# Substitutions in a minibinder against an archaeal macro domain protein

The target is a macro domain-containing protein from Archaea.

Target sequence: MGDVLVERLSPSVDVDSIIIPINSTGHILIPDFYRYLDKSIKDLLTTFIESFRGELPAGYILEIKGLKSLKARAIYYVTISKEVNPTTYNIDDLRLYYRNTIRRARGSGMHSIALAPPFTNSKSALESIIRALIKEVRPHVDFFDKVYLLYYSALVRDLIMSNLELLKPL

Starting minibinder: MSQEEYEKRVERALSKMTKKEMEELLERIQDAVGVALIPPGGFPFDEAREYAYNLITLIRERGLEVAEEVENIFEEFAERVLNQ

Here is the predicted structure of the unmutated complex.
Amino acid sequence: MGDVLVERLSPSVDVDSIIIPINSTGHILIPDFYRYLDKSIKDLLTTFIESFRGELPAGYILEIKGLKSLKARAIYYVTISKEVNPTTYNIDDLRLYYRNTIRRARGSGMHSIALAPPFTNSKSALESIIRALIKEVRPHVDFFDKVYLLYYSALVRDLIMSNLELLKPL
Amino acid sequence: MSQEEYEKRVERALSKMTKKEMEELLERIQDAVGVALIPPGGFPFDEAREYAYNLITLIRERGLEVAEEVENIFEEFAERVLNQ
């Protein structure tokens, strides 16, 4: 039976994979995560994106393993926007991108995952994003031993906590 | 071998690979590096070839830690297809 936990994003999050939203050129769309990465991870991210014409289409995932600075065994970078600083997201598309990423983690034999919502300055957009992510987690709660919903601000934490009823069946 | 000579060899070898050989080569390289690019629905073949070319040549050009291993994997496949 799996647990869904709400926790602050940090290098100590102990999961098989941490799902991190990026734009098409590899900009990380949540605050402060870039500071947790060593140079080798940054070089790999850059090299692999450049190998694909320097721009990943939306929905593409870049998986990086062998992490030294994080307890997570892998990062799943999911490409969710072409913009460097997106302010809005198409919720149906966002759900599809996270759904496919969660399914990939499950199909790869992972039993624990963590995910964080992309940053936006709009509280209403952020709540729509958080609700969408919780809905995409719900079908998988019995499969994973642990699912972490990560926050990087009190606003994100509070929005996650106020929407946890979406994990209830039906 | 110079980087220019290597790039020409990579281009020739990849042009002779089947879809299955290309997919196996990419899987082997990505496993060795610990990084995988995962498109939804898979790679169109021409995109996979371009990606493989760029990845193999950039890893060597930049001297990444895994460069020798990637070169060895590529050469295993290249010898099969170039000596047919």
């Amino acid at each position: 039976m799996g647990d869904v936990l709400v926790e602050r994003l940090s290098p100590s999050v102990d999961v098989d994979s941490i799902i991190i939203p990026i734009n098409s050129t590899g900009h990380i769309l949540i605050p402060d995560f870039y500071r947790y990465l060593d140079k080798s991870i940054k070089d790999l991210l850059t090299t692999f994106i450049e190998s694909f014409r320097g721009e990943l289409p939306a929905g593409y995932i870049l998986e990086i393993k062998g992490l030294k600075s994080l307890k997570a065994r892998a990062i799943y970078y999911v490409t969710i926007s072409k913009e460097v600083n997106p302010t809005t997201y198409n919720i149906d598309d966002l759900r599809l991108y996270y759904r496919n990423t969660i399914r990939r983690a499950r199909g790869s034999g992972m039993h624990s995952i963590a995910l964080a919502p992309p940053f936006t300055n709009s509280k209403s957009a952020l709540e729509s994003i958080i609700r969408a992510l919780i809905k995409e987690v719900r079908p998988h709660v019995d499969f994973f031993d642990k699912v972490y919903l990560l926050y990087y601000s009190a606003l994100v934490r509070d929005l996650i906590m106020s929407n946890l009823e979406l994990l209830k069946p039906l | 071998m110079s980087q220019e000579e290597y790039e020409k060899r990579v281009e020739r070898a990849l042009s002779k690979m089947t879809k299955k050989e290309m997919e196996e080569l990419l899987e082997r390289i990505q496993d060795a590096v610990g990084v995988a690019l995962i498109p939804p629905g898979g790679f169109p073949f021409d995109e996979a070839r371009e990606y493989a070319y760029n990845l193999i040549t950039l890893i060597r050009e930049r001297g990444l830690e895994v460069a020798e291993e990637v070169e060895n994997i590529f050469e295993e496949f290249a010898e099969r297809v170039l000596n047919q």

All structures and binding outcomes here are computed predictions, not measurements.

Step 1. The P39A variant is predicted to bind far less strongly than its parent, the starting design, and is dropped. Binder P39 sits in a loop just past the binder's strand and rests against target Y60. With alanine there, no reliable bound structure emerges, so there are no new contacts to compare. Proline's ring probably both fits against the tyrosine and holds the loop in shape.

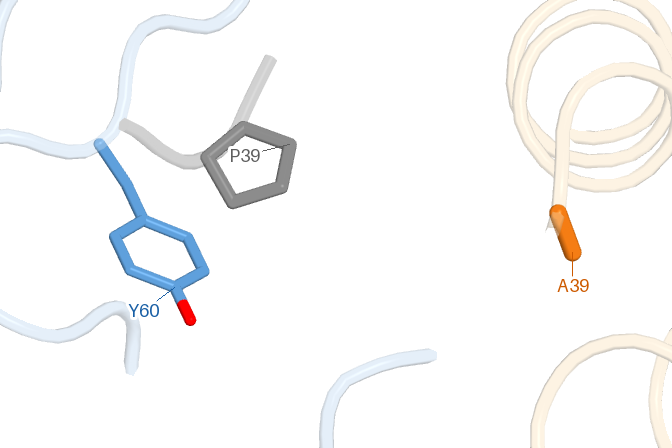
P39A near target Y60, with the variant laid onto the parent's pose, the old side chain in gray, the new one in orange and target residues in blue. Dashes in these pictures mark polar contacts in a single prediction; a bond that most other predictions lack is treated as absent in the text.

Step 2. With L37F, the modelled interaction is less favored, and the parent stays. Leucine on the binder's strand lies against target F52, L56, Y60 and L62. Phenylalanine keeps most of these partners but trades Y60 for F48. Both side chains are hydrophobic, so shape is the likely difference: a flat, rigid ring may fit this hollow less well than a branched chain.

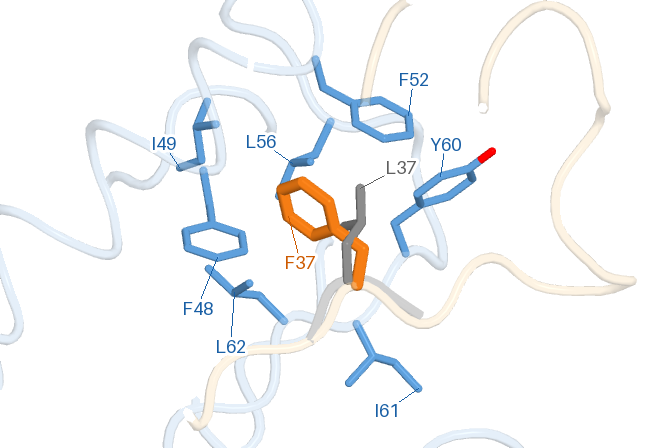
L37F among target F48, F52, L56, Y60 and L62.

Step 3. F43Y leaves predicted affinity about where it is and is not kept. Binder F43, in a loop, touches target F52, whereas the tyrosine finds no lasting partner. Elsewhere, binder L64 meets target D43, and binder E65 forms a salt bridge with target K68. Either these gains offset the loss or the original ring contact is worth little.

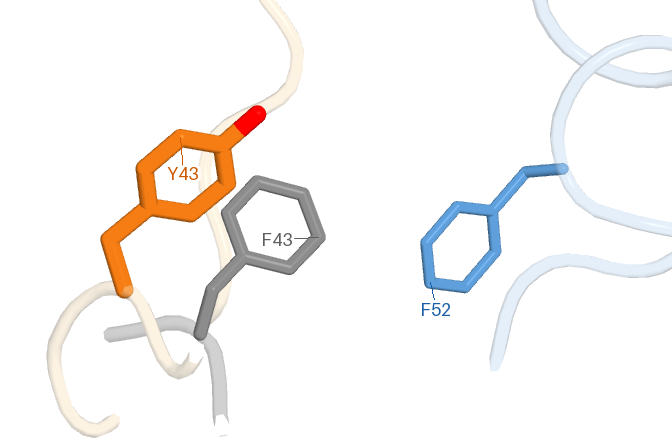
F43Y beside target F52.

Step 4. The L58K variant is predicted to bind far more strongly and becomes the parent. On the binder's third helix, leucine lies against target E50, while lysine lies against target S51. Binder Q30 also picks up target F48, and binder I38 picks up target E63. Binder E50 stops packing against target R53, and binder Y51 leaves target F48. A positive, flexible side chain plausibly suits this polar, acidic spot better than a greasy one, although the lysine shows no salt bridge.

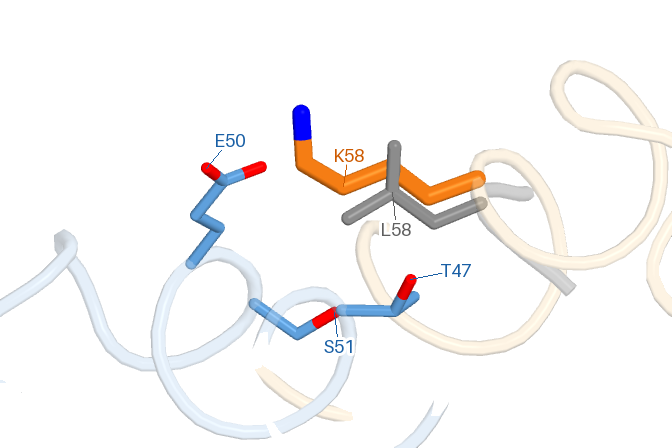
L58K near target T47, E50 and S51.

Step 5. Under G34N, the modelled interaction is strongly disfavored, so the parent, carrying L58K, stays. Binder G34 sits in the loop leading into the strand, where its backbone hydrogen-bonds to the backbone of target K65. Asparagine loses that bond and makes no consistent contact in its place. Glycine can adopt backbone angles and close approaches that are hard for other residues, which may be what this pairing needs.

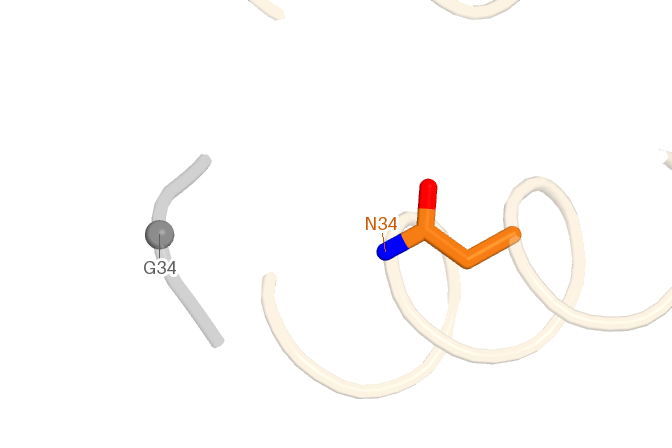
G34N, with the parent binder laid onto the variant's pose and no target residue close enough to draw.

Step 6. R62Q sharply weakens predicted affinity and is discarded. Arginine on the binder's third helix hydrogen-bonds to target T47 and forms a salt bridge with target E50. Glutamine keeps the hydrogen bond but has no charge for the bridge. Binder Y51 regains target F48, while binder Q30 loses it and binder I38 loses target E63. Together with step 4, this suggests that positive charge is valuable near target E50.

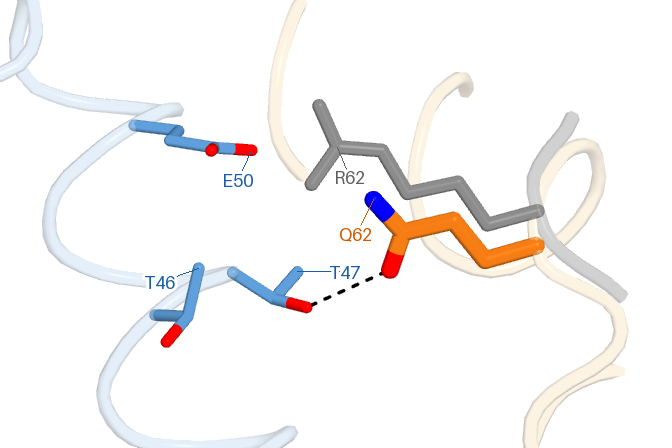
R62Q near target T46, T47 and E50.

Step 7. The Q30K variant is predicted to bind less strongly than the parent and is dropped. Glutamine on the binder's second helix leans on target F48. Lysine gives that up and only grazes target E63, without forming a salt bridge. A neutral amide may be easier to accommodate at the edge of a hydrophobic patch, and a nearby opposite charge does not appear to make up the difference.

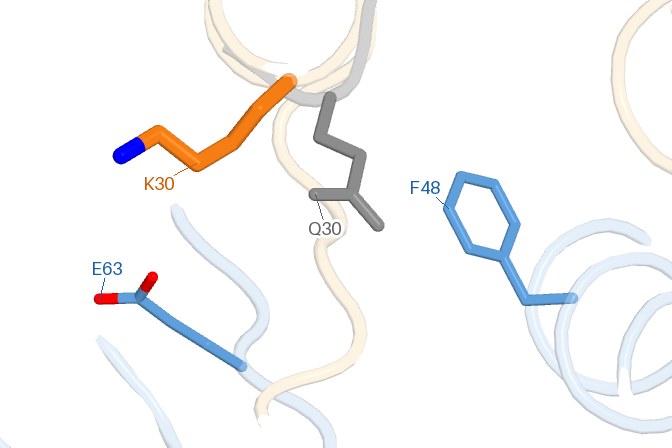
Q30K near target F48 and E63.

Step 8. With A36W, the modelled interaction is less favored, and the parent stays. Binder A36 pairs its backbone with that of target E63, strand to strand. Tryptophan preserves this hydrogen bond, but its large ring adds no packing. Binder E50 settles against target R53 again, while binder Q30 loses target F48 and binder I38 loses target E63. The extra bulk seems to disturb neighboring contacts for no return.

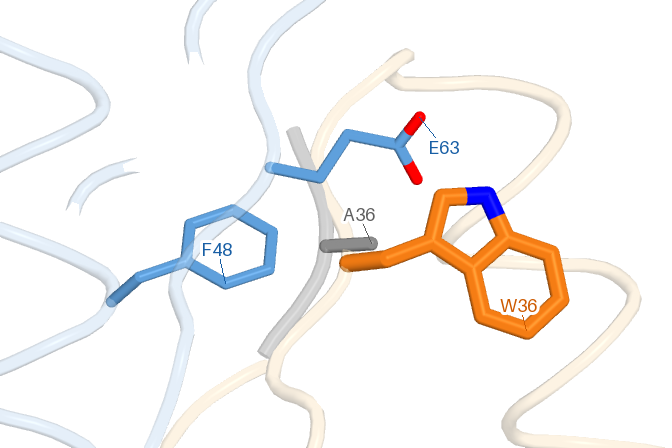
A36W near target F48 and E63.

Step 9. F43E has little effect on predicted affinity and is not carried forward. Like the tyrosine in step 3, glutamate lets go of target F52 and finds no stable partner. Binder F45 moves in against F52, and binder K58 loses target S51. Since both a polar ring and an acid are tolerated, this loop position looks dispensable, perhaps helped here by a neighbor that can stand in.

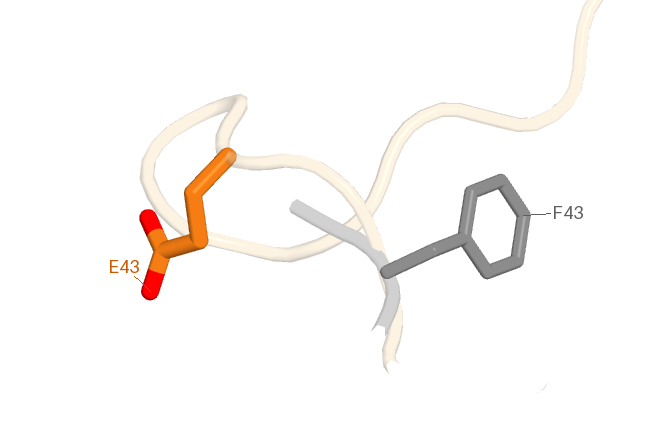
F43E, with the parent binder laid onto the variant's pose and no target residue near enough to show.

Step 10. The N54F variant is predicted to bind far less strongly and is set aside. Asparagine on the binder's third helix sits against target S51 and hydrogen-bonds to its backbone. Phenylalanine still touches S51 but cannot make that bond. More distant contacts go too: binder Q30 with target F48, binder V33 with target L44, and binder I38 with target E63. The small amide probably anchors the helix in a way that a bulky ring cannot.

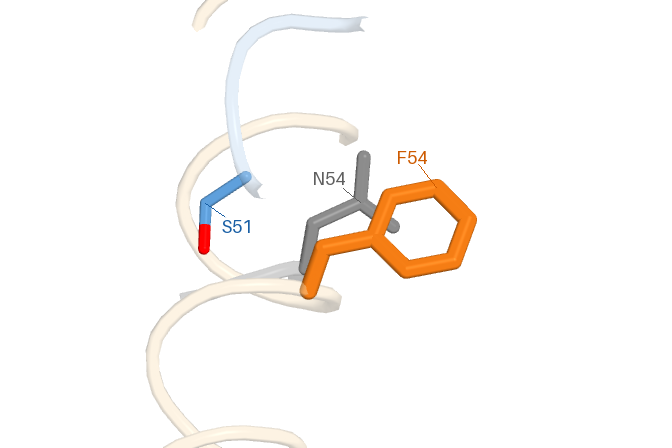
N54F beside target S51.

Step 11. Under Y51F, the modelled interaction is more favored, and this variant, which also carries L58K, becomes the parent. Tyrosine on the binder's third helix contacts target S51 and F52. Phenylalanine keeps both and also reaches target F48. Binder V35 gains target L45, although binder L37 loses target L56 and Y60, and binder K58 loses target S51. Removing the hydroxyl likely lets the ring settle among the target's phenylalanines without burying a polar group.

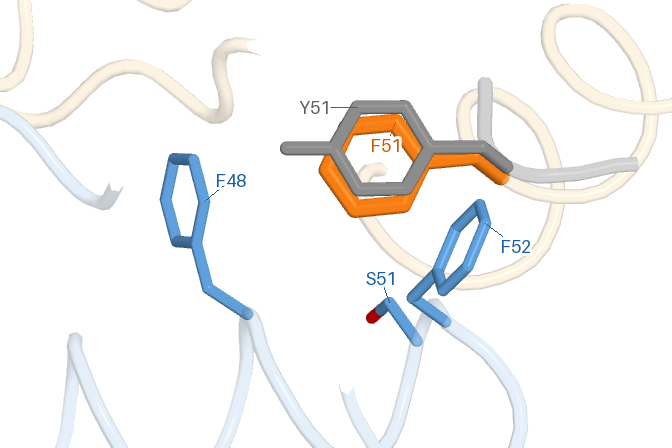
Y51F among target F48, S51 and F52.

Step 12. L37W greatly weakens predicted affinity and is dropped. In this parent, binder L37 lies against target F52 and L62. Tryptophan keeps L62 but swaps F52 for L56. On either side of it, binder V35 loses target L45 and binder P40 loses target G59. As in step 2, an aromatic ring fares worse than leucine, and this larger one may be pushing the strand out of place.

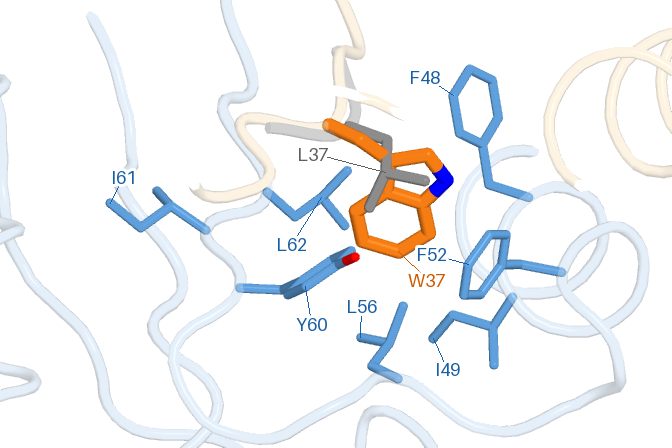
L37W among target F48, F52, L56, Y60 and L62.

Step 13. The E65Y variant is predicted to bind about as strongly as the parent, which stays. Binder E65, in the loop after the third helix, only brushes target S40. Tyrosine makes fuller contact with that serine. Covering a small polar residue at the rim of the interface apparently adds little.

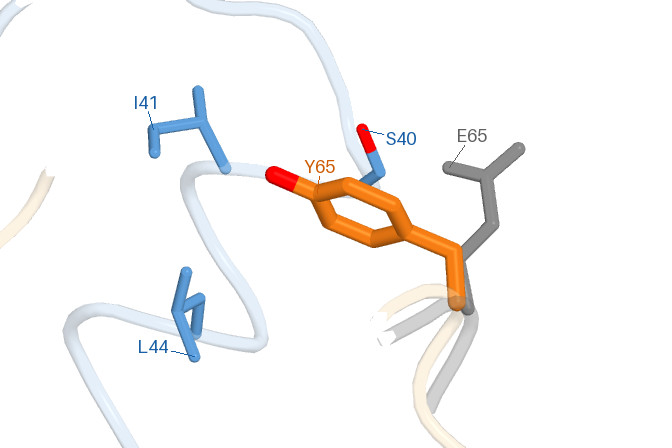
E65Y near target S40, I41 and L44.

Step 14. With E47L, the modelled interaction is essentially unaffected, and the substitution is not kept. Glutamate on the binder's third helix skims target F52, R53 and Y60, while leucine rests properly against F52. That hydrophobic contact looks suitable, and the contacts do not explain why it brings no benefit.

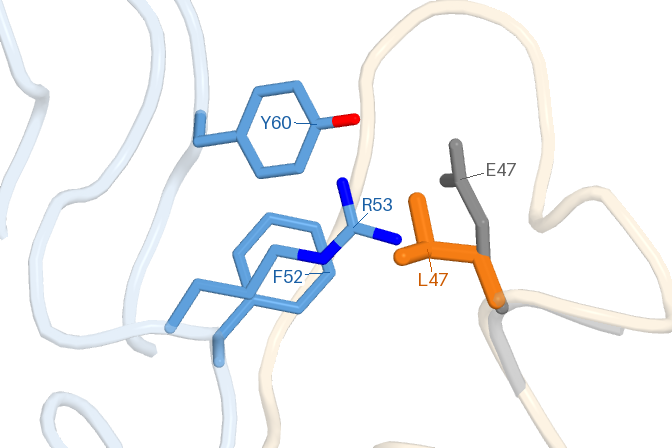
E47L near target F52, R53 and Y60.

Step 15. E65S leaves predicted affinity about the same, so the parent stays. Serine at this binder position makes only glancing contact with target S40, just as glutamate does. An acid, an aromatic and a small polar residue all perform alike here, which suggests that the position contributes little to the interface.

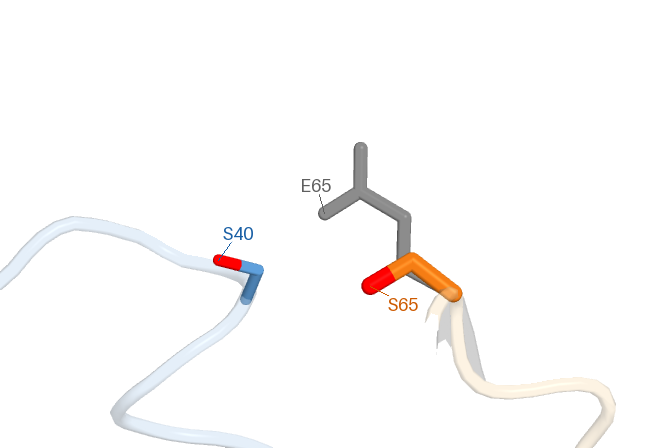
E65S beside target S40.

Step 16. The L55F variant is predicted to bind less strongly and is dropped. Leucine on the binder's third helix contacts target F48 and S51, with a backbone hydrogen bond to S51. Phenylalanine keeps all of this and adds target L44 and T47. Binder L37 gains target F48 and Y60, and binder L64 gains target D43, but binder V33 loses target F48. The ring may crowd the packing around F48, though the contacts alone do not account for the decline.

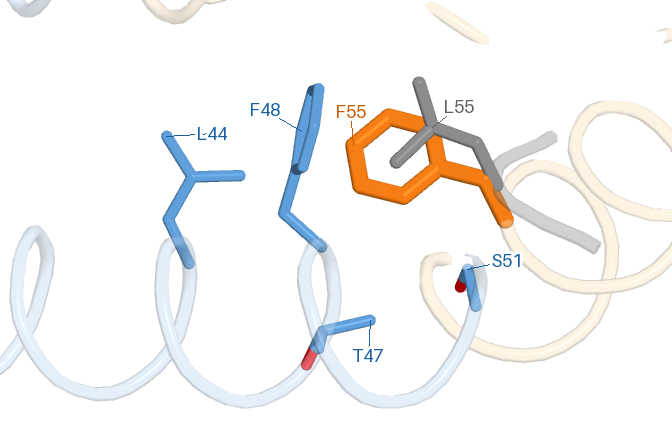
L55F among target L44, T47, F48 and S51.

The best design overall is the parent from step 11, carrying L58K and Y51F. It is predicted to bind far more strongly than the starting design, and its interface is modelled with confidence.

Final sequence: MSQEEYEKRVERALSKMTKKEMEELLERIQDAVGVALIPPGGFPFDEAREFAYNLITKIRERGLEVAEEVENIFEEFAERVLNQ

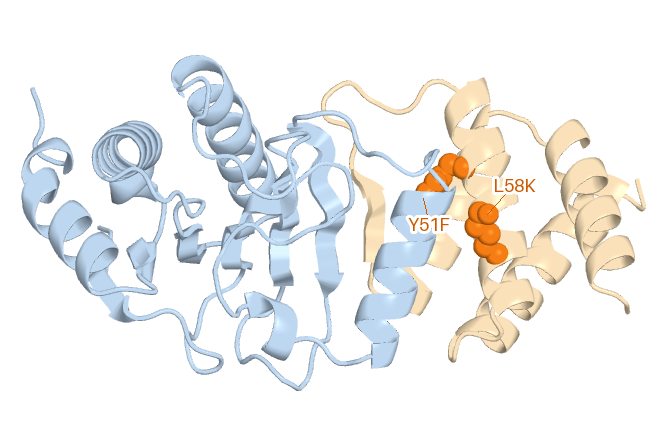
The whole final complex, with the target in pale blue, the binder in pale orange and the side chains of the L58K and Y51F substitutions as orange spheres.

The predictions favor a binder that pairs with the target's exposed strand and covers the hydrophobic surface beside it. Binder G34, A36 and I38 make backbone hydrogen bonds to target K65, E63 and I61, and binder P39 and P40 finish the run against target Y60. Glycine at 34, a small side chain at 36 and proline at 39 each outperform the alternative tried.

Over target L44, F48, F52 and L62, the predictions favor hydrophobic side chains that fit without crowding: leucine at binder positions 37 and 55, and phenylalanine at 51. Binder V33 and V35 also cover this surface, though neither is varied here. At its edge, binder position 30 does better with glutamine than with lysine.

Along target T47, E50 and S51, the preference turns polar. Binder N54 supplies a hydrogen bond to the S51 backbone, and binder R62 a salt bridge to E50. Lysine is favored over leucine at binder position 58, even though it has no persistent contact in the final model. Binder positions 43, 47 and 65 tolerate the substitutions tried without benefiting from them.

The changes to avoid, by these predictions, are aromatic bulk at binder positions 36, 37, 54 and 55, replacing the glycine and proline that flank the strand, and removing the positive charge that faces target E50.